Scientist: The target is human ARAP1, with the sequence: ASMGDTLSEQQLGDSDIPVIVYRCVDYITQCGLTSEGIYRKCGQTSKTQRLLESLRQDARSVHLKEGEQHVDDVSSALKRFLRDLPDGLFTRAQRLTWLEASEIEDEEEKVSRYRELLVRLPPVNRATVKALISHLYCVQCFSDTNQMNVHNLAIVFGPTLFQTDGQDYKAGRVVEDLINHYVVVF

The starting antibody Fv, numbered sequentially along each chain, is: VH: QVQLQESGPGLVKPSQTLSLTCSFSGFSLSTYGMGVGWIRQPSGKGLEWLANIYWDDDKYYNPSLKSRLTISKDTSKNQVSLKITSVTAADTAVYFCAHRGMLTGYFDYWGQGTLVTVSS VL: DIQMTQSTSSLSASVGDRVTITCRASQSIKSSLNWYQQKPGKAVKLLIYYASSLESGVPSRFSGSGSGTDYTLTISSLQQEDFATYFCQQEYRIPWTFGQGTKLEIK

Here is the predicted structure of the unmutated complex.
Amino acid sequence: ASMGDTLSEQQLGDSDIPVIVYRCVDYITQCGLTSEGIYRKCGQTSKTQRLLESLRQDARSVHLKEGEQHVDDVSSALKRFLRDLPDGLFTRAQRLTWLEASEIEDEEEKVSRYRELLVRLPPVNRATVKALISHLYCVQCFSDTNQMNVHNLAIVFGPTLFQTDGQDYKAGRVVEDLINHYVVVF
Amino acid sequence: QVQLQESGPGLVKPSQTLSLTCSFSGFSLSTYGMGVGWIRQPSGKGLEWLANIYWDDDKYYNPSLKSRLTISKDTSKNQVSLKITSVTAADTAVYFCAHRGMLTGYFDYWGQGTLVTVSS
Amino acid sequence: DIQMTQSTSSLSASVGDRVTITCRASQSIKSSLNWYQQKPGKAVKLLIYYASSLESGVPSRFSGSGSGTDYTLTISSLQQEDFATYFCQQEYRIPWTFGQGTKLEIK
Repeated sequence: ASMGDTLSEQQLGDSDIPVIVYRCVDYITQCGLTSEGIYRKCGQTSKTQRLLESLRQDARSVHLKEGEQHVDDVSSALKRFLRDLPDGLFTRAQRLTWLEASEIEDEEEKVSRYRELLVRLPPVNRATVKALISHLYCVQCFSDTNQMNVHNLAIVFGPTLFQTDGQDYKAGRVVEDLINHYVVVF
Repeated sequence: QVQLQESGPGLVKPSQTLSLTCSFSGFSLSTYGMGVGWIRQPSGKGLEWLANIYWDDDKYYNPSLKSRLTISKDTSKNQVSLKITSVTAADTAVYFCAHRGMLTGYFDYWGQGTLVTVSS
Repeated sequence: DIQMTQSTSSLSASVGDRVTITCRASQSIKSSLNWYQQKPGKAVKLLIYYASSLESGVPSRFSGSGSGTDYTLTISSLQQEDFATYFCQQEYRIPWTFGQGTKLEIK
């Protein structure tokens, strides 16, 4: 991997959110919330790669412009960034613990457990999780138009965030739980 | 040092096609992130963006004029061309080309402009 | 399209004056705002990009500020060479649009 691939190596904004994440989330919020299949559809491979390379080189100097960057290219760049994180957004050390928390039957206990696990994440990871889940909550609010409800987003982001290939139901459930309980967890 | 120069026909009759060329130096469209845009200014009026082209041959047009505009590049000659079809008197303007970087997103170096008059 | 309005089309000032030129967008453009200087017969010159960043080689008497929909260009002590027309331009959404210009004239 090139220099700058980890979350801790990213340029950060004032709230400790990586600028690369902020740029993509802000752009999709600006003009992608009503886009059918947002996050499910893939952008063009070459355009997605070039955008991601620019953001990794100097995210602060990249200003995404409505009409010059396609929303699916931006959403694909964000997903690839998150999927390619060497330690993952939830970290390898805590991955199993997060997945096991999704199996807690009592909803109040599960929410309390997620709050505990968030505190254990490194500050940049925690800020990024909050920003991303807040964004996905907004995306699902437009599900009548964009066709991306909480379940659809969880199918996309579960494997992306936990970097899994096989059994995806726990990873998807974590994402679904965090979106559904955003107000009380964050 | 980045320099751009526009060239054009000076006078074009209505309904004909206006062809413009931007010749530049100090950068290359073989370089990642480099682009050239066209902007025009009718006499005594404001500036109007027309089109951008980037190193990877991506092209972006002002939607109000898109059906009449064609932008193209010749990377080996350091040239960008703009064609405007079916011209009318409303197309009389000074035409500028300008450098634009994808990473920066502003028009930092401009040519001095070339006047094109559409007259019967 | 995002409309950019410069409410003052012409402004008279004297050398040494502090001059402020305003620009308003029809919607928030999140600081994606550039300022340009145009003199007759000369290439257009970029002064300020992204609302407040000074282009290399531009004198420090020029500054930009603002956010959302309202932006300003300030010349802290006007010089003889500053008499020109000034345009704002948004880079938030295609089509890129310009204000109609503010001509700064000698009083």

Colleague: All structures and binding outcomes here are predictions, with no measurements behind them.

Scientist: The first trial changes heavy leucine 103 to tryptophan and heavy glycine 105 to phenylalanine. What happens?

Colleague: In CDR-H3, heavy Leu103 rests against target Val62, while heavy Gly105 grazes target Lys65. The pair gives a predicted loss, and the antibody cannot be placed reliably. The added bulk may not fit, though neither mutation is tested alone.

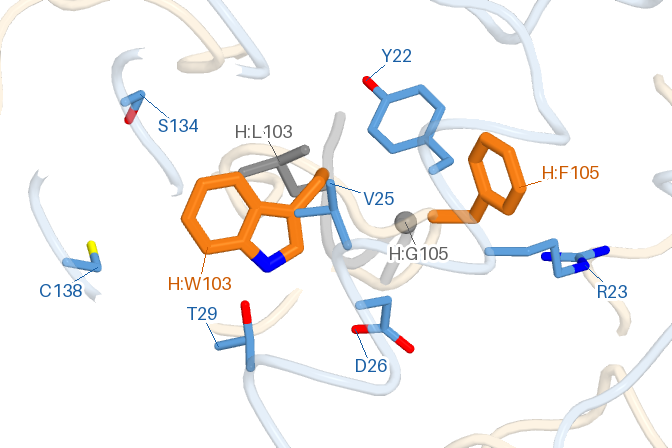
Heavy leucine 103 to tryptophan and glycine 105 to phenylalanine, with the old binder overlaid on the new pose: old side chains gray, new ones orange, and target residues, including Tyr22 and Asp26, blue. Throughout, dashed lines are the polar contacts of just the one model drawn; a bond that most other predictions lack is treated as absent in the text.

Scientist: What about light isoleucine 94 to histidine?

Colleague: This CDR-L3 residue lies against target Gly67 and Glu68, with a backbone-to-backbone hydrogen bond to Glu66. Predicted affinity decreases. No dependable structure emerges, but a polar ring may fit this target loop less well than an aliphatic side chain.

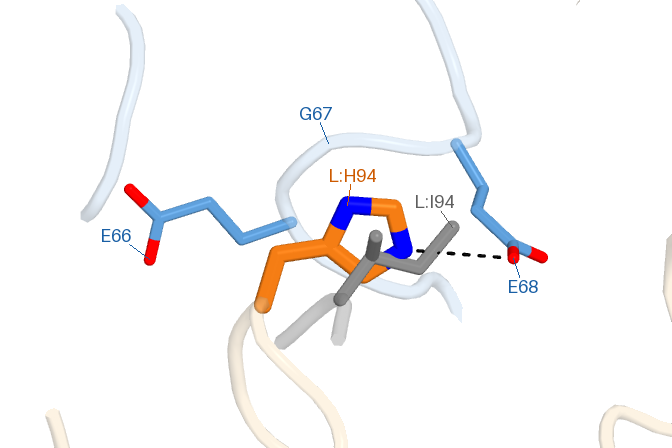
Light isoleucine 94 to histidine, beside target Glu66, Gly67 and Glu68.

Scientist: And next door, light arginine 93 to tyrosine?

Colleague: Light Arg93 lies along target Glu66 and forms a salt bridge with it. The result is a predicted loss, so the start remains the running best. The new contacts are uncertain, but tyrosine cannot supply the positive charge, a likely cost.

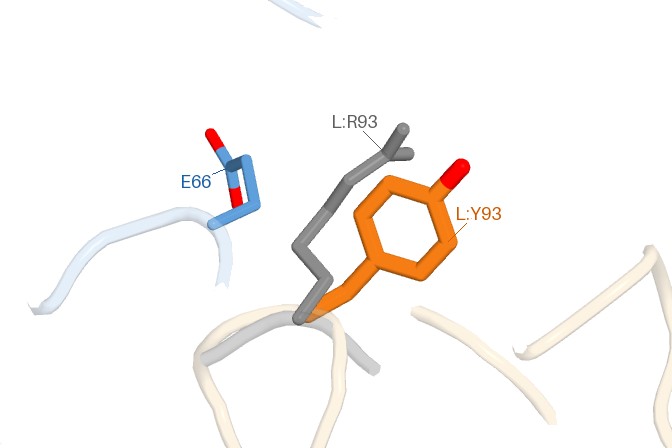
Light arginine 93 to tyrosine, beside target Glu66.

Scientist: Suppose the mutations are light lysine 30 to arginine and light isoleucine 94 to leucine.

Colleague: Light Lys30, in CDR-L1, only brushes target Asp26, and light Ile94 sits along target Glu66 to Glu68. Predicted affinity increases, making this the running best. Light Arg30 forms a salt bridge with target Asp26, hydrogen-bonds to Tyr22 and touches Gln30, although light Tyr92 stops packing there. Light Leu94 keeps isoleucine's contacts. Arginine's reach to the target helix is the likelier explanation, but the mutations come together.

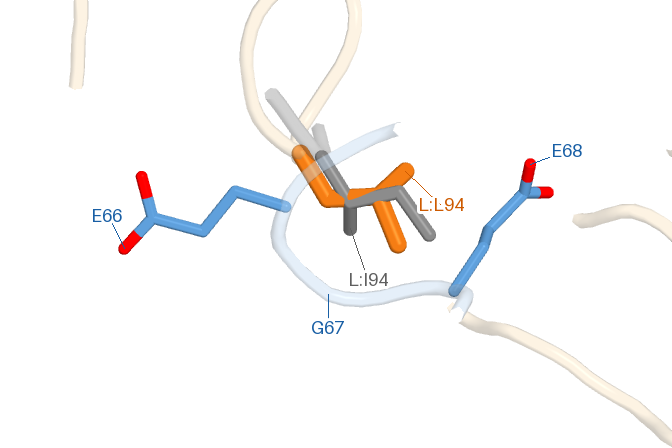
Light isoleucine 94 to leucine, with target Glu66, Gly67 and Glu68.

Scientist: On that design, how do light arginine 93 to tyrosine and light tryptophan 96 to tyrosine fare?

Colleague: Light Arg93 pairs with target Glu66, and light Trp96, also in CDR-L3, covers target Lys65 and Glu68. Predicted affinity is about unchanged, and neither mutation is kept. Light Tyr93 touches target Glu66 without a salt bridge, while light Tyr96 hydrogen-bonds to target Glu68. The heavy chain gains contacts with target Arg50, but heavy Arg100 and light Arg30 lose their salt bridges, and light Leu94 its backbone bond. These changes may cancel out.

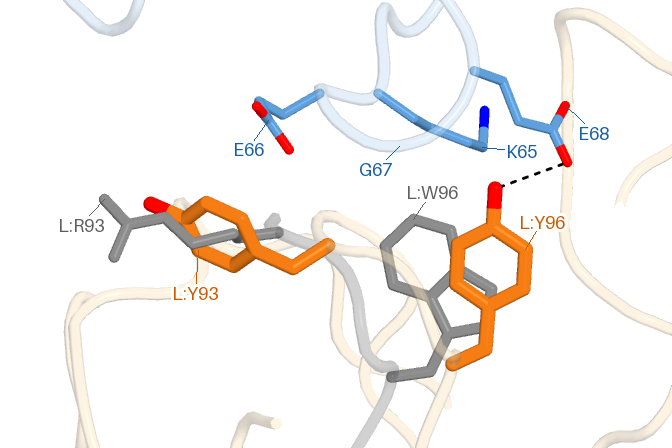
Light arginine 93 to tyrosine and tryptophan 96 to tyrosine, along target Lys65 to Glu68.

Scientist: What comes of combining heavy tyrosine 32 to isoleucine, light tyrosine 50 to leucine and light tryptophan 96 to tyrosine?

Colleague: Heavy Tyr32, in CDR-H1, leans on target Arg50 and hydrogen-bonds to its backbone and to Ser54. Light Tyr50, in CDR-L2, meets target His63, and light Trp96 meets target Lys65 and Glu68. There is a large predicted loss, with no trustworthy placement. Since light Tyr96 is tolerated in the previous trial, removing the existing tyrosines is the more plausible cause.

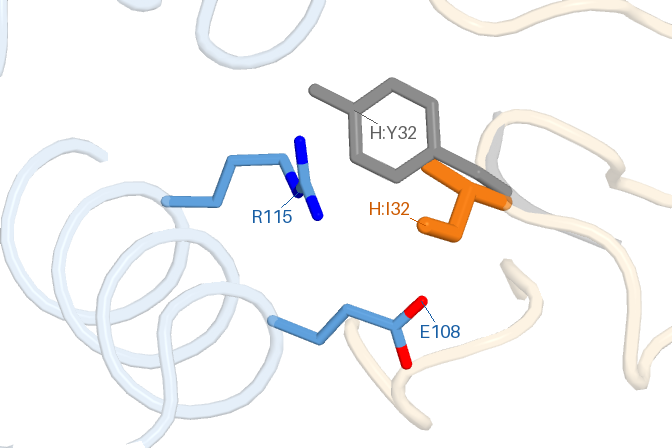
Heavy tyrosine 32 to isoleucine, with the old binder overlaid on the new pose, near target Glu108 and Arg115.

Scientist: And heavy tyrosine 32 to glutamate with light leucine 94 to isoleucine?

Colleague: Heavy Tyr32 contacts target Arg50 and Ser54, and light Leu94 follows target Glu66 to Glu68. Predicted affinity decreases sharply, leaving the geometry unresolved. Glutamate could attract arginine, but probably cannot replace the ring's fit against the helix. The light mutation may also contribute.

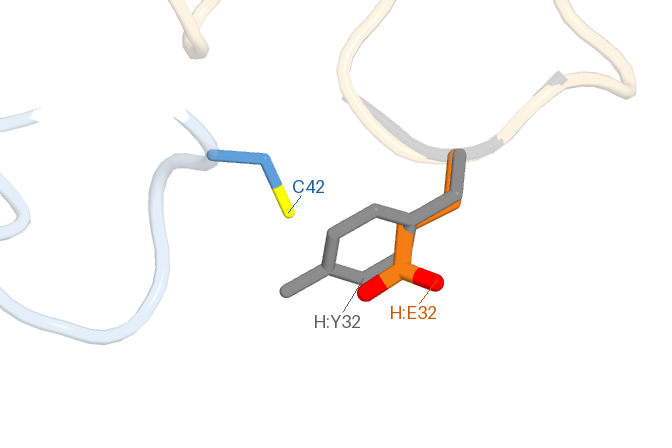
Heavy tyrosine 32 to glutamate, with the old binder overlaid on the new pose, near target Cys42.

Scientist: What does light arginine 93 to leucine do alone?

Colleague: It removes the salt-bridge partner of target Glu66, and the predicted loss is large. The complex is too uncertain to inspect, but a hydrophobic side chain seems a poor substitute beside that carboxylate.

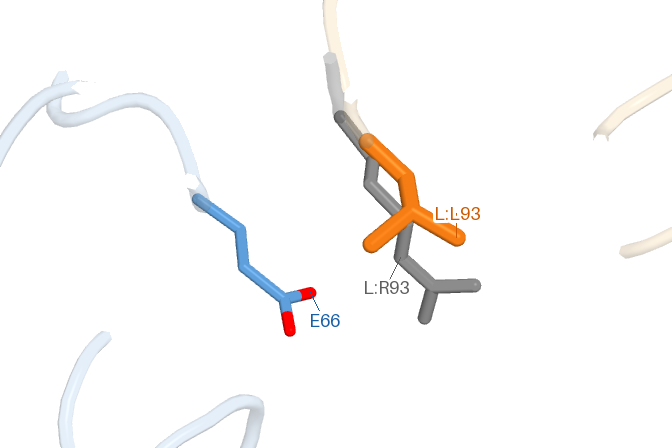
Light arginine 93 to leucine, beside target Glu66.

Scientist: How about light arginine 30 to isoleucine?

Colleague: Light Arg30 engages target Tyr22, Asp26 and Gln30. Predicted affinity decreases greatly, so arginine stays. No clear binding mode appears, but short, nonpolar isoleucine can offer neither the salt bridge nor the side-chain hydrogen bond, which probably matters.

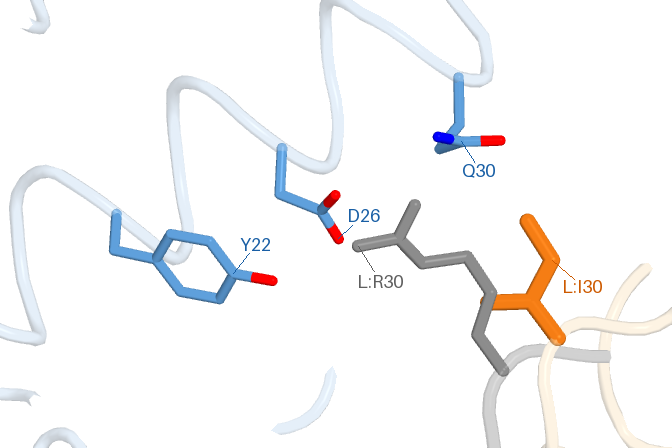
Light arginine 30 to isoleucine, with target Tyr22, Asp26 and Gln30.

Scientist: Next are heavy asparagine 52 to histidine, light glutamate 91 to aspartate and light tryptophan 96 to tyrosine. What follows?

Colleague: Heavy Asn52, in CDR-H2, hydrogen-bonds to target Glu68. In CDR-L3, light Glu91 touches target Lys65, and light Trp96 touches both target residues. A predicted gain makes this the running best. Heavy His52 keeps the bond to target Glu68, and light Tyr96 adds its own, though heavy Tyr60 loses its bond to that residue's backbone. Light Asp91 gains a salt bridge and a backbone hydrogen bond to target Lys65. Better polar pairing with the loop may explain the gain, without singling out any mutation.

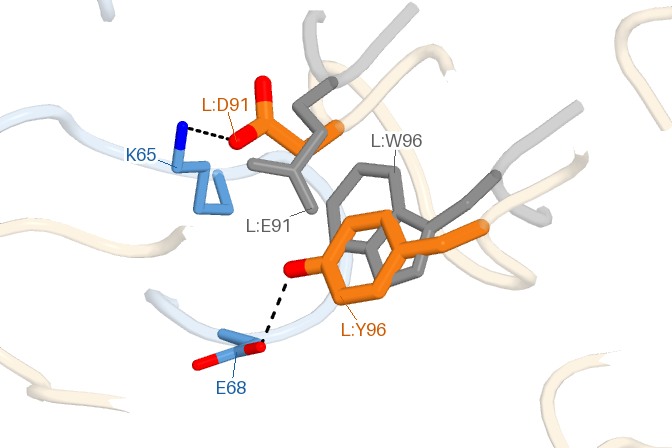
Light tryptophan 96 to tyrosine and glutamate 91 to aspartate, with target Lys65 and Glu68.

Scientist: From there, what about heavy histidine 52 to asparagine and heavy tyrosine 60 to threonine?

Colleague: Both CDR-H2 residues meet target Glu68, histidine by hydrogen bonding and tyrosine by packing. This brings a large predicted loss and no credible arrangement. Asparagine makes that bond in earlier designs, so suspicion falls more on losing the tyrosine ring.

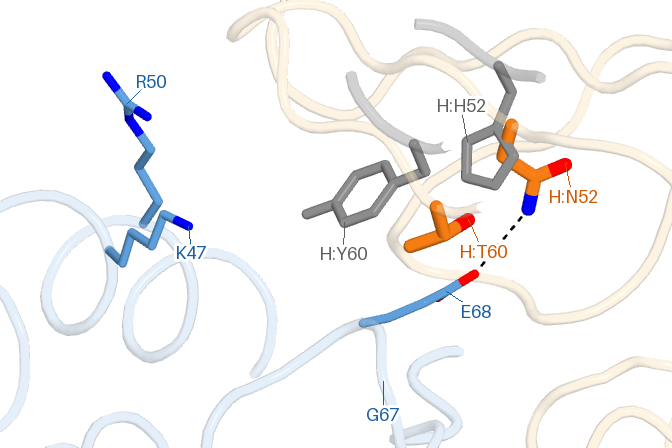
Heavy tyrosine 60 to threonine and histidine 52 to asparagine, with target Lys47, Arg50, Gly67 and Glu68.

Scientist: And heavy histidine 52 to asparagine with light leucine 94 to valine?

Colleague: Heavy His52 bonds to target Glu68, while light Leu94 covers target Gly67 and Glu68. Predicted affinity decreases, and the running best stands. Heavy Asn52 keeps the bond, but light Val94 no longer reaches target Glu68. Heavy Asp58 and Arg100 lose their salt bridges to target Lys47 and Glu68, respectively, although heavy Tyr32 gains helix contacts. Valine may be too short to seat the loop well.

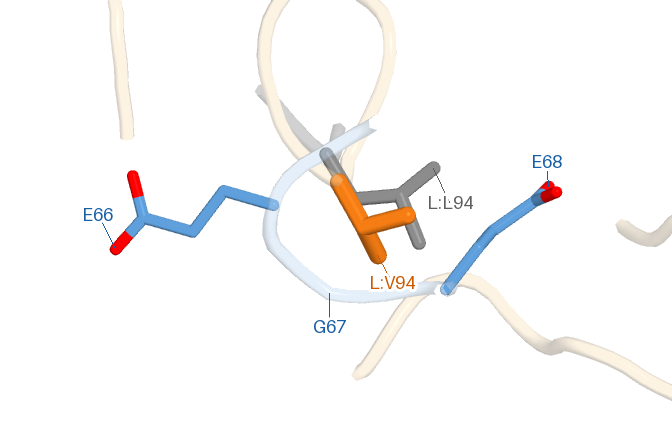
Light leucine 94 to valine, beside target Glu66, Gly67 and Glu68.

Scientist: What happens with heavy methionine 102 to tryptophan?

Colleague: Heavy Met102, in CDR-H3, rests on target Arg50. Predicted affinity increases greatly, and the mutation is carried forward. Tryptophan meets the same arginine. Heavy Tyr60 regains its bond to the backbone of target Glu68, while heavy Tyr32 loses its bond to target Ser54. The contacts alone do not explain so large a change, though a cation–π interaction with the broad ring is plausible.

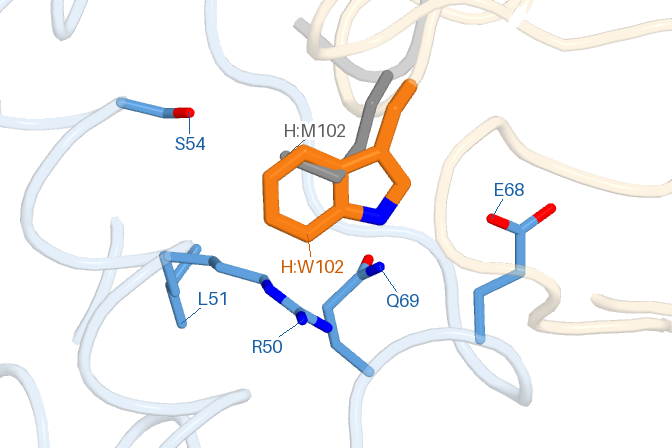
Heavy methionine 102 to tryptophan, with target residues including Arg50, Leu51 and Ser54.

Scientist: And heavy leucine 103 to phenylalanine with light arginine 93 to asparagine?

Colleague: Heavy Leu103 now nestles among target Leu51, Val62 and Gln69, its backbone bonded to that of His63. Light Arg93 still pairs with target Glu66. The predicted loss is large, and the new contacts cannot be trusted. Crowding, the missing charge or both could be responsible.

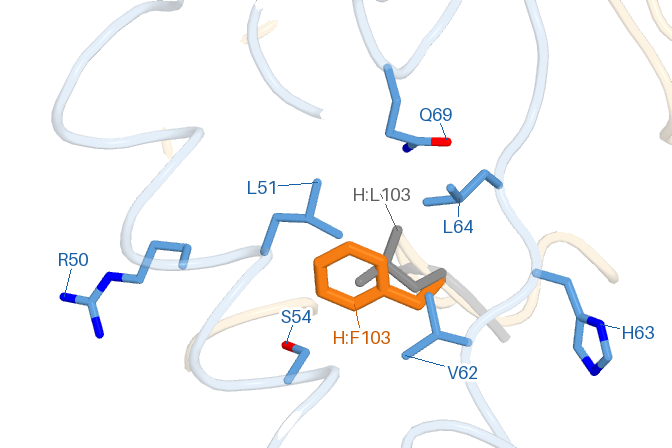
Heavy leucine 103 to phenylalanine, with target residues including Leu51, Val62, His63 and Gln69.

Scientist: Which design is best overall?

Colleague: The one carrying heavy His52 and Trp102 with light Arg30, Asp91, Leu94 and Tyr96. It shows a large predicted gain over the start, with moderate confidence in the modelled interface. Its sequence is: VH: QVQLQESGPGLVKPSQTLSLTCSFSGFSLSTYGMGVGWIRQPSGKGLEWLAHIYWDDDKYYNPSLKSRLTISKDTSKNQVSLKITSVTAADTAVYFCAHRGWLTGYFDYWGQGTLVTVSS VL: DIQMTQSTSSLSASVGDRVTITCRASQSIRSSLNWYQQKPGKAVKLLIYYASSLESGVPSRFSGSGSGTDYTLTISSLQQEDFATYFCQQDYRLPYTFGQGTKLEIK

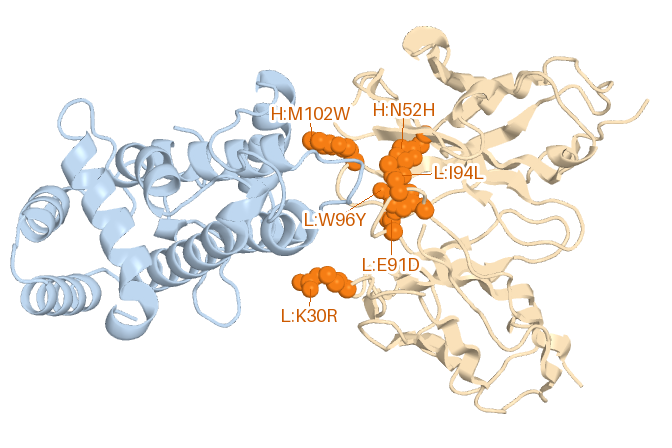
The whole final complex, with the target pale blue, the binder pale orange and side chains that differ from the start as orange spheres.

Scientist: So what does this target want from a binder?

Colleague: The predictions favor complementary charges along the target's loop: light Asp91 for Lys65, light Arg93 for Glu66 and heavy Arg100 for Glu68. Target Glu68 also takes hydrogen bonds from heavy His52, heavy Tyr54 and light Tyr96, with heavy Tyr60 and light Leu94 packed alongside. On the helices, they favor light Arg30 opposite target Asp26, aromatic heavy Tyr32 and Trp102 against target Arg50, and acidic heavy Asp56 and Asp58 facing target Arg50 and Lys47.

They argue against uncharged replacements at light 30 and 93, although tyrosine at 93 is tolerated in one combination, and against histidine at light 94. Less directly, combined mutations warn against removing the rings at heavy 32 and 60, shortening light 94, or adding aromatic bulk at heavy 103 and 105.